# Substitutions in a nanobody directed at a TIGR03118 family protein

A tryptophan on one of the target's strands was the landmark of this site, surrounded by other aromatic residues and by acidic loops. The target was a TIGR03118 family protein from Actinomycetes, possibly a single domain of it, and the binder was a 115-residue nanobody.

Target sequence: MATGPDTGFVNPFATGDPIDPANPGSGKHARPGDPAPFNLVTTGDRVFVTYAVTKAAEDSADGTDFDASEEDSLDAEREVAVGDRPDRGKVAEFDWGGVRVLDDGGRLNAPWGLAIAPANFGALSGSILVGNFGGAGHIAAFDDTTGTFIDYVRDESGAVLGIEWLWGLLFGNGESLGDSNSLYFTAGPADEKDGVFGRLRAAN

Starting nanobody: QVQLQESGGGLVQAGGSLRLSCAVSGIDFSLYVMYWYRQAPGKQRELVAIINIESDTLYADSAKGRFTISRDNTKNTVYLQMDNLKPEDTAVYYCNARNPSRNYWGQGTQVTVSS

Predicted starting complex, target first:
């Protein structure tokens, strides 16, 4: 069972008052609109936290409501345009050496699912894949060494893939859990068990 | 109707232990990441612990080593075992259930640690 860092968890995106003014390492309180912990994802010995922004103060006085933009899934032309920078989420990895933040360039929108691509996943091999629940449901890939954005997952035509209400991401293990170079996903309105389960494969 | 109902709070002496429970109904509990937060008088609400759908855990620095979060999907319940309690742990403790589109809060349970 995975555990957090030895020094405990700190939200690196919080901008409010210190949690413990006598101990600066204890971090800060999140203000409304700051990224706050959304999902905890573990893979192997690695621990990631995804963050979604909270609603503005006029809509949530204590910053506890998330602004996950389900309405951003209106139409493909408006919501799936390459280069859309919603800037509504973060991802951080925690280990014994500290925390590192993926350099997302504003590309995340209520990110929830995360998976590490295998070595045989085409141009995105070995990358950290992050699924956005918000917006058009893009899957952003990040270089695992540098944390920088590589590209989005694309379909066979080269268009950026969008999956409305994208939830989880998982690669198969080449055995009982499916094909190891296939990315499996779940999607669907809200948290209903009637959602969609699907599969994506590298084109080449 | 979604309900998150905390219980197990109360008055305890410093150094003591309490076990909080949060019973969840009206949702498919196994699909939710569960959280414990706390809020002391005059302070902002702060994260204490997280347990995801696979039972992996993460703790705030103030809780690590003393508190243990766990879940029982057969009882739709998340727990917080709090050991070696200190007066600064005095707060209302809230459970929180989250998936990508839903964010449900309990009403809270008071924990008071006397010196």
């Amino acid at each position: 069972m995975a555990t957090g860092p030895d020094t405990g968890f700190v939200n690196p995106f919080a901008t409010g008052d210190p949690i413990d003014p006598a101990n600066p390492g204890s971090g800060k309180h999140a203000r409304p609109g700051d990224p706050a912990p959304f999902n905890l994802v573990t893979t192997g010995d690695r621990v990631f936290v995804t963050y979604a922004v909270t609603k503005a103060a006029e809509d949530s006085a204590d910053g506890t409501d998330f602004d996950a933009s389900e309405e951003d899934s209106l139409d493909a032309e408006r919501e799936v345009a390459v280069g859309d920078r919603p800037d509504r989420g973060k991802v951080a990895e925690f280990d014994w050496g500290g925390v590192r933040v993926l350099d997302d360039g504003g590309r995340l929108n209520a990110p929830w699912g995360l998976a590490i691509a295998p070595a045989n996943f085409g141009a995105l091999s070995g990358s950290i894949l992050v699924g956005n629940f918000g917006g058009a449901g893009h899957i952003a890939a990040f270089d695992d060494t540098t944390g920088t954005f590589i590209d989005y997952v694309r379909d066979e035509s080269g268009a950026v893939l969008g999956i409305e209400w994208l939830w989880g991401l998982l690669f198969g293990n080449g055995e009982s859990l499916g094909d190891s170079n296939s990315l499996y996903f779940t999607a669907g309105p809200a948290d209903e068990k009637d959602g969609v389960f699907g599969r994506l494969r590298a084109a080449n | 109707q979604v309900q998150l109902q905390e219980s197990g709070g109360g008055l305890v002496q410093a150094g003591g232990s309490l076990r909080l429970s949060c019973a969840v109904s009206g949702i498919d509990f196994s699909l939710y990441v569960m959280y414990w937060y706390r809020q002391a008088p005059g302070k902002q609400r702060e994260l204490v612990a997280i347990i995801n759908i696979e039972s992996d855990t993460l703790y705030a620095d103030s809780a690590k080593g003393r508190f243990t979060i766990s879940r029982d999907n057969t009882k739709n319940t998340v727990y917080l075992q709090m050991d070696n309690l200190k007066p600064e742990d005095t707060a209302v403790y809230y459970c929180n259930a989250r998936n990508p589109s839903r964010n449900y809060w309990g009403q809270g349970t008071q924990v008071t640690v006397s010196s």

All structures and binding effects here were calculated, and only experiments could confirm them. Numbering runs sequentially along each chain, without an antibody scheme, and residues belong to the nanobody unless assigned to the target. Each variant was built from and compared with the best design so far, called the reference.

## Tyr59Phe, Asn99Ile and Arg102His

In CDR2, Tyr59 formed a backbone-to-backbone hydrogen bond with target Phe9. In CDR3, Asn99 lay against target Trp112 and Trp167, and Arg102 against target Ala190. The variant was a better predicted binder and became the reference.

Phe59 kept the backbone bond, which needs no hydroxyl. Ile99 retained only target Trp167, and His102 grazed target Glu70. In the framework, Gln39 gained a hydrogen bond to target Asp65, while Arg45 lost its salt bridge to target Asp62. These mixed changes did not explain the gain.

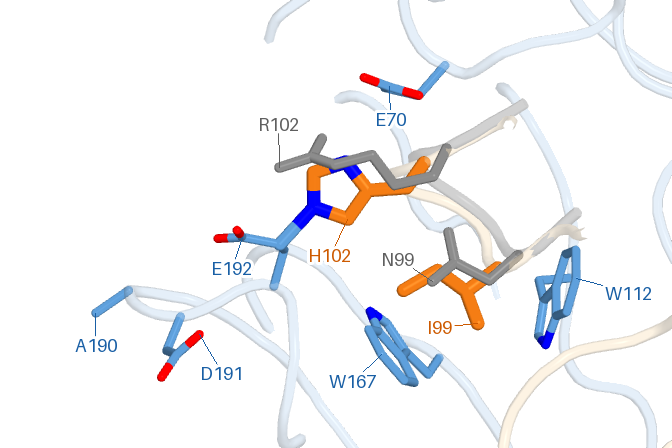
Asn99Ile and Arg102His near target Trp112, Trp167 and Ala190, with old side chains gray, new ones orange and target residues blue. Only one of the repeated predictions is pictured each time, with dashes for its possible hydrogen bonds; a bond that most other predictions lack is treated as absent in the text.

## Asp56Gly, Ile99Asn and His102Arg

Asp56 of CDR2 hydrogen-bonded to target Thr42 and the backbone of target Met1. Ile99 touched target Trp167, and His102 was marginally in reach of target Glu70. These substitutions, two of them reversions, were predicted to strengthen binding and were carried forward.

Asn99 and Arg102 recovered their original partners, although the Gln39 bond disappeared. Gly56 made little contact, but Asn52 now hydrogen-bonded to target Thr42. Removing the aspartate may have freed that hydroxyl for a new partner.

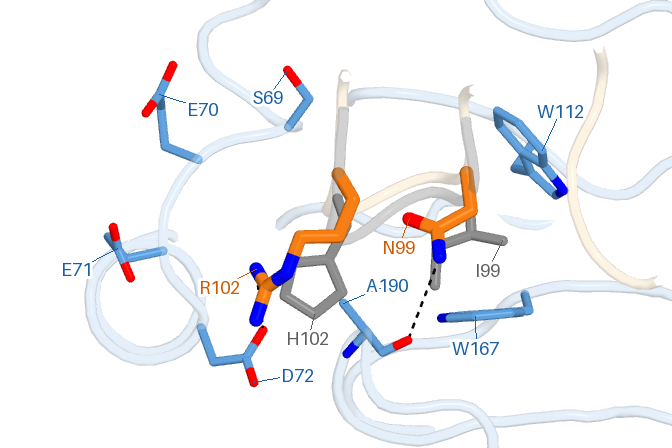
Ile99Asn and His102Arg near target Trp112, Trp167 and Ala190.

## Asp28Tyr, Asn52Met and Gly56Met

Asp28 of CDR1 met target Glu192, Asn52 hydrogen-bonded to target Thr42 and the Leu40 backbone, and Gly56 skimmed the same pair. The variant was a much poorer predicted binder.

It could not be placed reliably on the target. Methionine cannot reproduce asparagine's amide hydrogen bonds, which was one plausible cause.

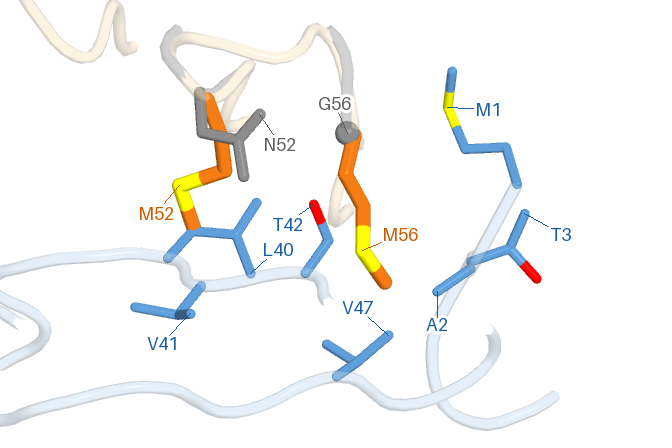
Asn52Met and Gly56Met overlaid on the reference pose beside target Leu40 and Thr42.

## Asp28Ile, Asn52Asp and Arg98Tyr

Besides Asp28 at target Glu192 and Asn52 at target Leu40 and Thr42, this variant altered Arg98 of CDR3, which rested on target Phe38 and Trp112 and bonded to the Pro37 backbone. The combination was predicted to diminish binding sharply.

No trustworthy pose emerged. Aspartate resembles asparagine in shape but lacks its donor group, and both that change and the loss of arginine made the binder more negative against an acidic site.

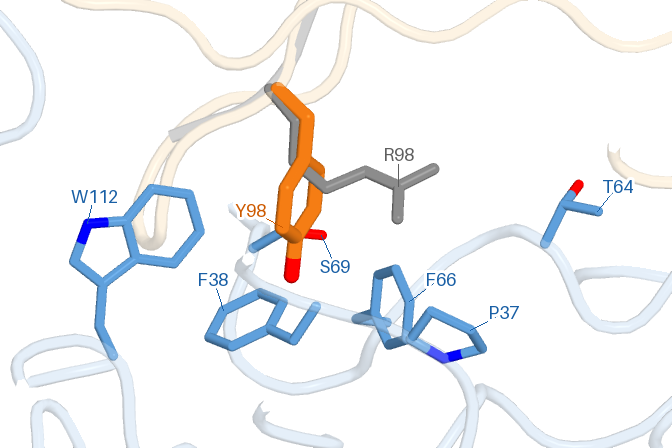
Arg98Tyr overlaid on the reference pose near target Pro37, Phe38 and Trp112.

## Leu58Asn, Arg98Val and Arg102Thr

Leu58 of CDR2 nestled against target Phe9 and Leu40, Arg98 against target Phe38 and Trp112, and Arg102 against target Ala190. Replacing them was predicted to weaken binding greatly.

The model gave no dependable complex. Polar asparagine probably suited the hydrophobic patch poorly, and valine lacked arginine's reach.

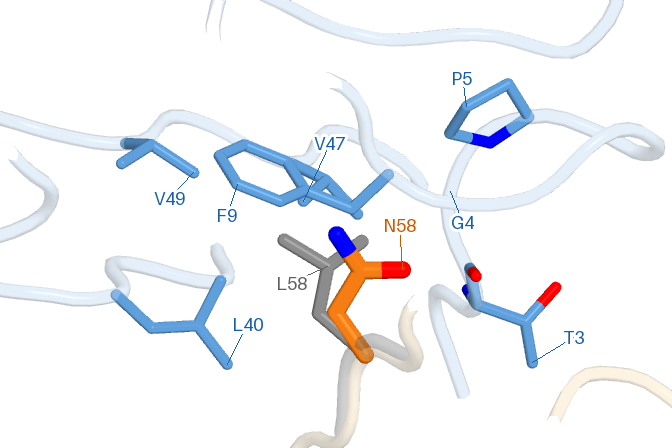
Leu58Asn overlaid on the reference pose by target Phe9 and Leu40.

## Gly56Thr, Arg98Trp and Asn99Phe

Gly56 sat loosely by target Thr42, while Arg98 and Asn99 together covered target Phe38, Trp112 and Trp167. The result was a far poorer predicted binder.

The nanobody shifted, none of the new residues held a stable contact, and framework Leu47 left target Phe9. Aromatic rings can stack well, but these may have been too bulky for the available space.

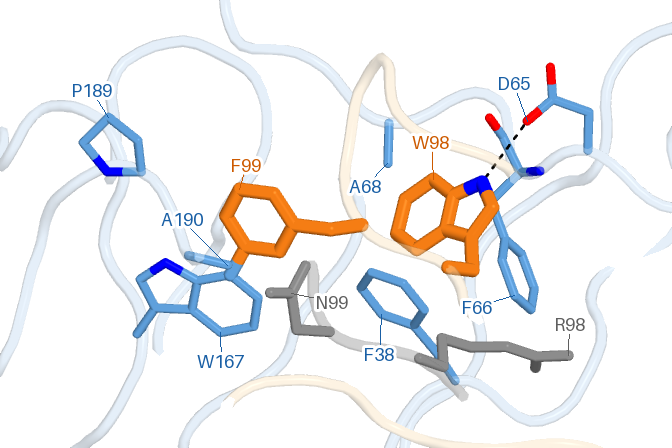
Arg98Trp and Asn99Phe near target Phe38 and Trp167.

## Gly56Ser, Asn99Glu and Arg102Asn

Gly56 bordered target Thr42, Asn99 touched both target tryptophans, and Arg102 touched target Ala190. This set was predicted to diminish binding strongly.

In an altered pose, Ser56 bonded to target Thr42 in place of Asn52. Glu99 kept only target Trp112, and Asn102 had no lasting partner. Adding a negative charge and removing a positive one near target Glu70, Glu71 and Asp191 may have been costly.

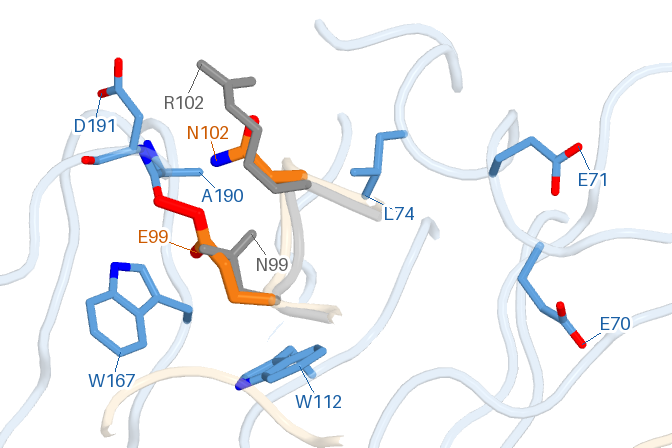
Asn99Glu and Arg102Asn near target Glu70, Glu71, Trp112 and Asp191.

## Tyr35Arg, Asn52Pro and Leu58Arg

Tyr35 of CDR1 and Asn52 hydrogen-bonded to the target backbone at Phe38 and Leu40, respectively, and Leu58 covered target Phe9 and Leu40. The substitutions were predicted to weaken binding severely.

The binding arrangement was left unresolved. Proline donates no hydrogen bonds, and Arg58 would bring charge into a nonpolar patch, so several causes were possible.

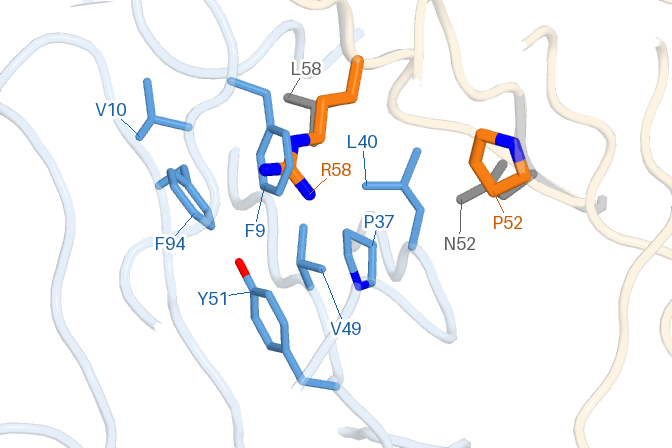
Leu58Arg and Asn52Pro overlaid on the reference pose near target Phe9 and Leu40.

## Gly56Leu and Arg98Lys

Gly56 lightly touched target Leu40 and Thr42, and Arg98 engaged target Pro37, Phe38 and Trp112. This variant was a poorer predicted binder.

Leu56 leaned on target Thr42, which lost its bond to Asn52. Lys98 contacted target Ser69 instead of the aromatic rings. Because the charge was conserved, arginine's flat guanidinium group may have mattered, although Leu56 could also explain the decline.

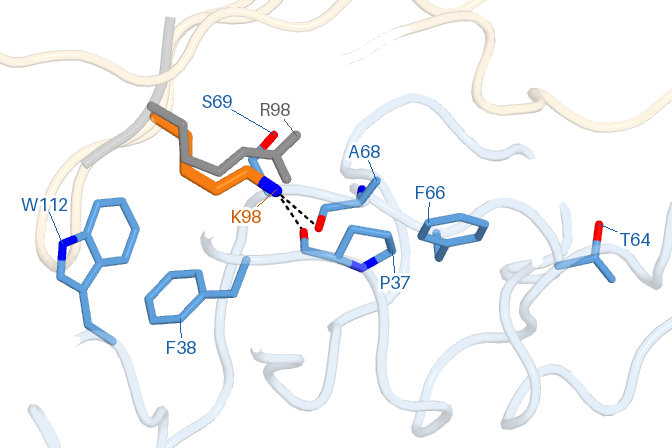
Arg98Lys among target Phe38, Ser69 and Trp112.

## Leu31Pro, Pro100Ser and Arg102Phe

Leu31 of CDR1 touched target Glu192, Pro100 of CDR3 fitted against target Trp112, Phe133 and Trp167, and Arg102 met target Ala190. Predicted binding was greatly diminished.

No convincing pose was found. Proline rings pack well on aromatic faces and stiffen loops, and serine would probably have surrendered both advantages.

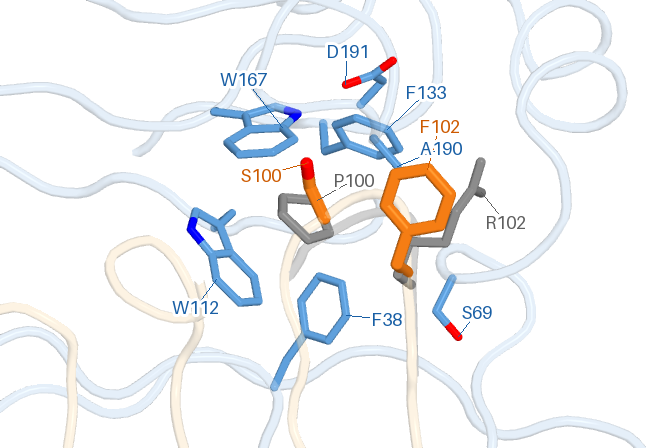
Pro100Ser and Arg102Phe overlaid on the reference pose near target Trp112, Phe133, Trp167 and Ala190.

## Gly56Trp, Leu58Trp and Arg102Tyr

Gly56 scarcely reached the target, whereas Leu58 rested on target Phe9 and Leu40, and Arg102 on target Ala190. The variant was a much poorer predicted binder.

Trp56 spread over target Ala2, Thr3, Gly4, Thr42 and Val47, Trp58 kept leucine's partners, and Tyr102 only brushed target Ala190. The contacts did not account for the decline: touching more of the target did not ensure a better fit.

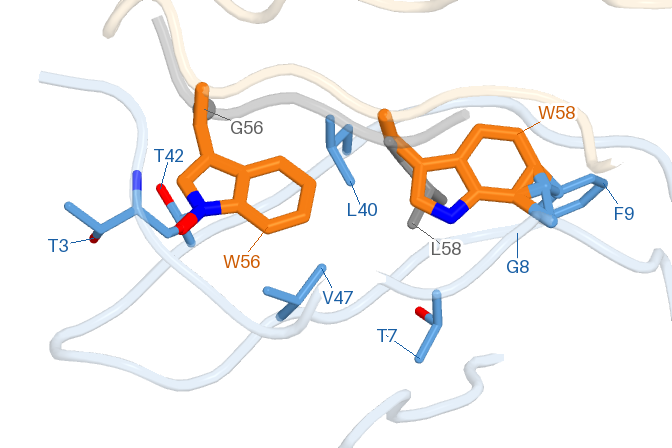
Leu58Trp and Gly56Trp near target Thr3, Phe9, Leu40 and Thr42.

## Leu31Lys, Tyr35Thr and Asn52His

Leu31 adjoined target Glu192, Tyr35 bonded to the target's Phe38 backbone, and Asn52 bridged target Leu40 and Thr42. These substitutions were predicted to weaken binding considerably.

His52 preserved the interactions with target Leu40 but not Thr42, while Lys31 and Thr35 made no persistent contact. Threonine was presumably too short to place its hydroxyl where tyrosine's had been.

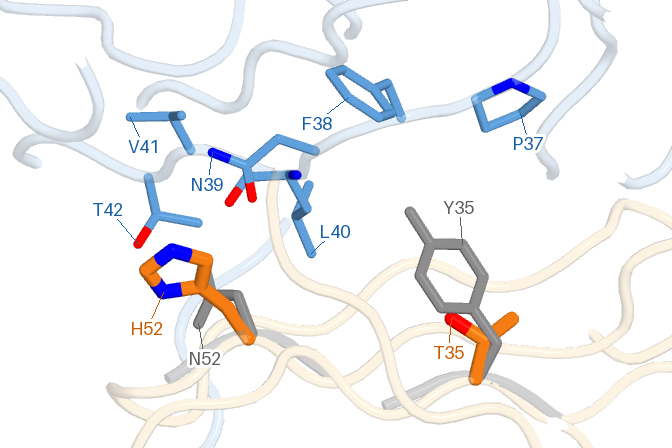
Asn52His and Tyr35Thr beside target Phe38, Leu40 and Thr42.

## Tyr32Phe and Arg102Thr

Tyr32 of CDR1 grazed target Ala190 and Glu192, and Arg102 lay on target Ala190. Predicted binding was essentially unchanged, so the reference was retained.

Phe32 stayed peripheral, Thr102 still met target Ala190, and Ser101 gained a bond to that residue's backbone. Arginine therefore seemed dispensable at 102, suggesting that the earlier Arg102Thr variant had suffered mainly from Leu58Asn, Arg98Val or both.

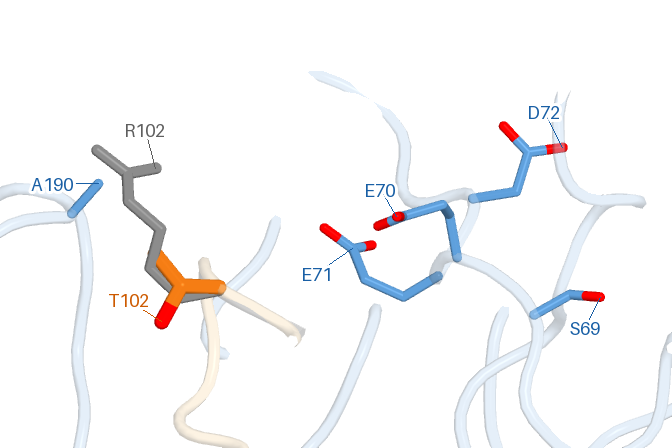
Arg102Thr near target Glu70 and Ala190.

## Leu31Pro, Glu54Leu and Thr57Pro

Leu31 contacted target Glu192. In CDR2, Glu54 just reached target Thr42, and Thr57 skimmed target Met1, Ala2 and Leu40. The variant was a far poorer predicted binder.

Leu54 remained marginal, and neither proline held a contact. Despite some new contacts elsewhere, Asn52 lost target Thr42, and Ser101 and Arg102 left target Ala190. The prolines may have distorted their loops.

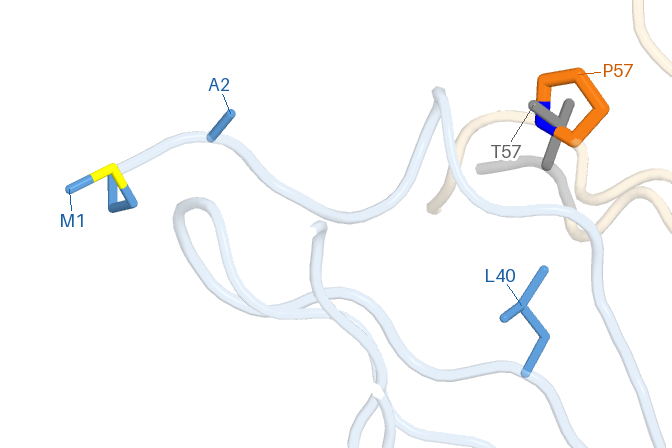
Thr57Pro near target Met1, Ala2 and Leu40.

## Ile53Met and Asn103Ile

Ile53 of CDR2 had no consistent target partner, and Asn103 of CDR3 only brushed target Phe66 and Ser69. The pair was predicted to boost binding, and this variant became the reference.

Met53 also stayed off the target, whereas Ile103 settled against target Ser69 and Glu70. Its branched hydrocarbon probably fitted this loop more closely, though an indirect contribution from Met53 could not be excluded.

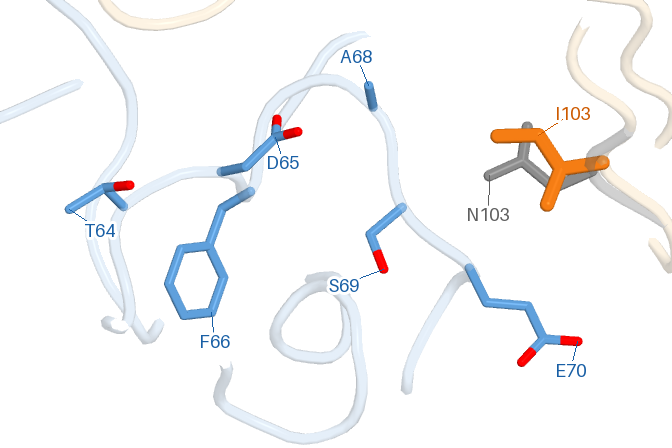
Asn103Ile near target Phe66, Ser69 and Glu70.

## Val33Asp, Asn52Leu and Leu58Ile

Val33 of CDR1 touched target Trp112, Asn52 bonded to target Leu40 and Thr42, and Leu58 now contacted target Pro5, Phe9, Leu40 and Val47. The substitutions were predicted to diminish binding drastically.

The variant could not be positioned with any certainty. A carboxylate against tryptophan and the loss of the Asn52 amide were likelier causes than the conservative Leu58Ile.

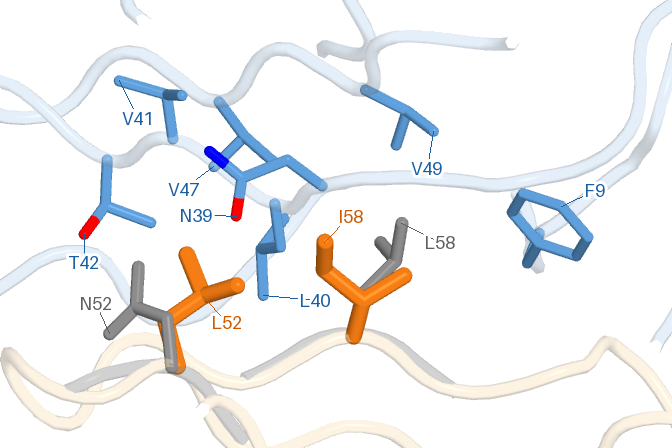
Leu58Ile and Asn52Leu overlaid on the reference pose near target Phe9, Leu40 and Thr42.

## Ser55Val, Asn99Val and Pro100Val

Ser55 of CDR2 lacked a stable contact, Asn99 touched target Trp167, and Pro100 met target Trp112, Phe133 and Trp167. This variant was a much poorer predicted binder.

No reliable complex resulted. Since isoleucine at 99 had appeared in an improved variant, suspicion fell more on Pro100Val, which kept hydrophobicity but removed the ring.

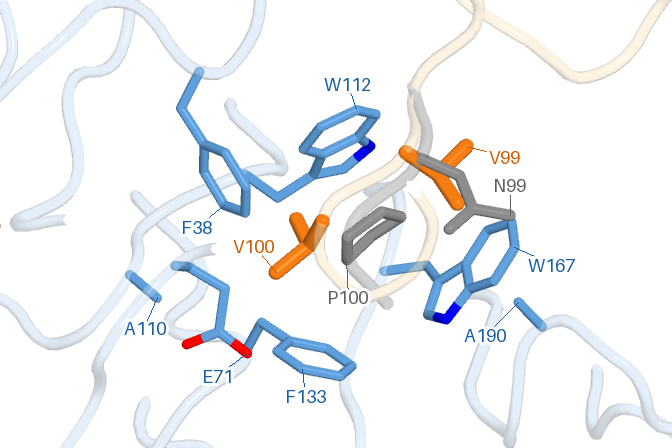
Pro100Val and Asn99Val overlaid on the reference pose near target Trp112, Phe133 and Trp167.

## What the target wants from a binder

The best design carried Ile53Met, Asp56Gly, Tyr59Phe and Asn103Ile. It had a confidently modelled interface and was a far better predicted binder than the starting nanobody.

Final nanobody: QVQLQESGGGLVQAGGSLRLSCAVSGIDFSLYVMYWYRQAPGKQRELVAIINMESGTLFADSAKGRFTISRDNTKNTVYLQMDNLKPEDTAVYYCNARNPSRIYWGQGTQVTVSS

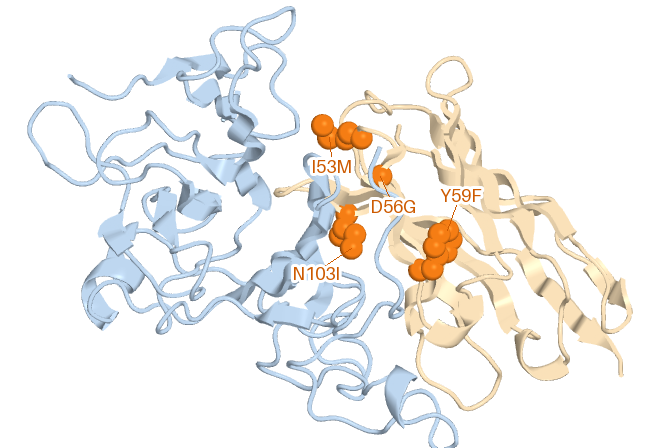
The final complex, with the target pale blue, the binder pale orange and side chains that differ from the start as orange spheres.

Since substitutions always came in groups, each positional preference is an inference. At the target's aromatic cluster of Phe38, Trp112, Phe133 and Trp167, the predictions favored a proline ring at 100, arginine at 98, compact nonpolar Val33 and a modest, neutral residue such as Asn99. Along the target's Phe38 to Thr42 strand, they favored the hydrogen bonds of Tyr35 and Asn52, with glycine leaving room at 56.

Around target Phe9 and Leu40, they favored aliphatic packing by Leu47, Ile50 and Leu58, alongside the backbone bond at 59. Isoleucine at 103 appeared to suit target Ser69 and Glu70, while positions 32 and 102 allowed some variation. The predictions disfavored added negative charge near the tryptophans, bulky replacements at 56 and 98, new prolines in CDR1 and CDR2, and any tested replacement of Tyr35, Asn52, Leu58, Arg98 or Pro100.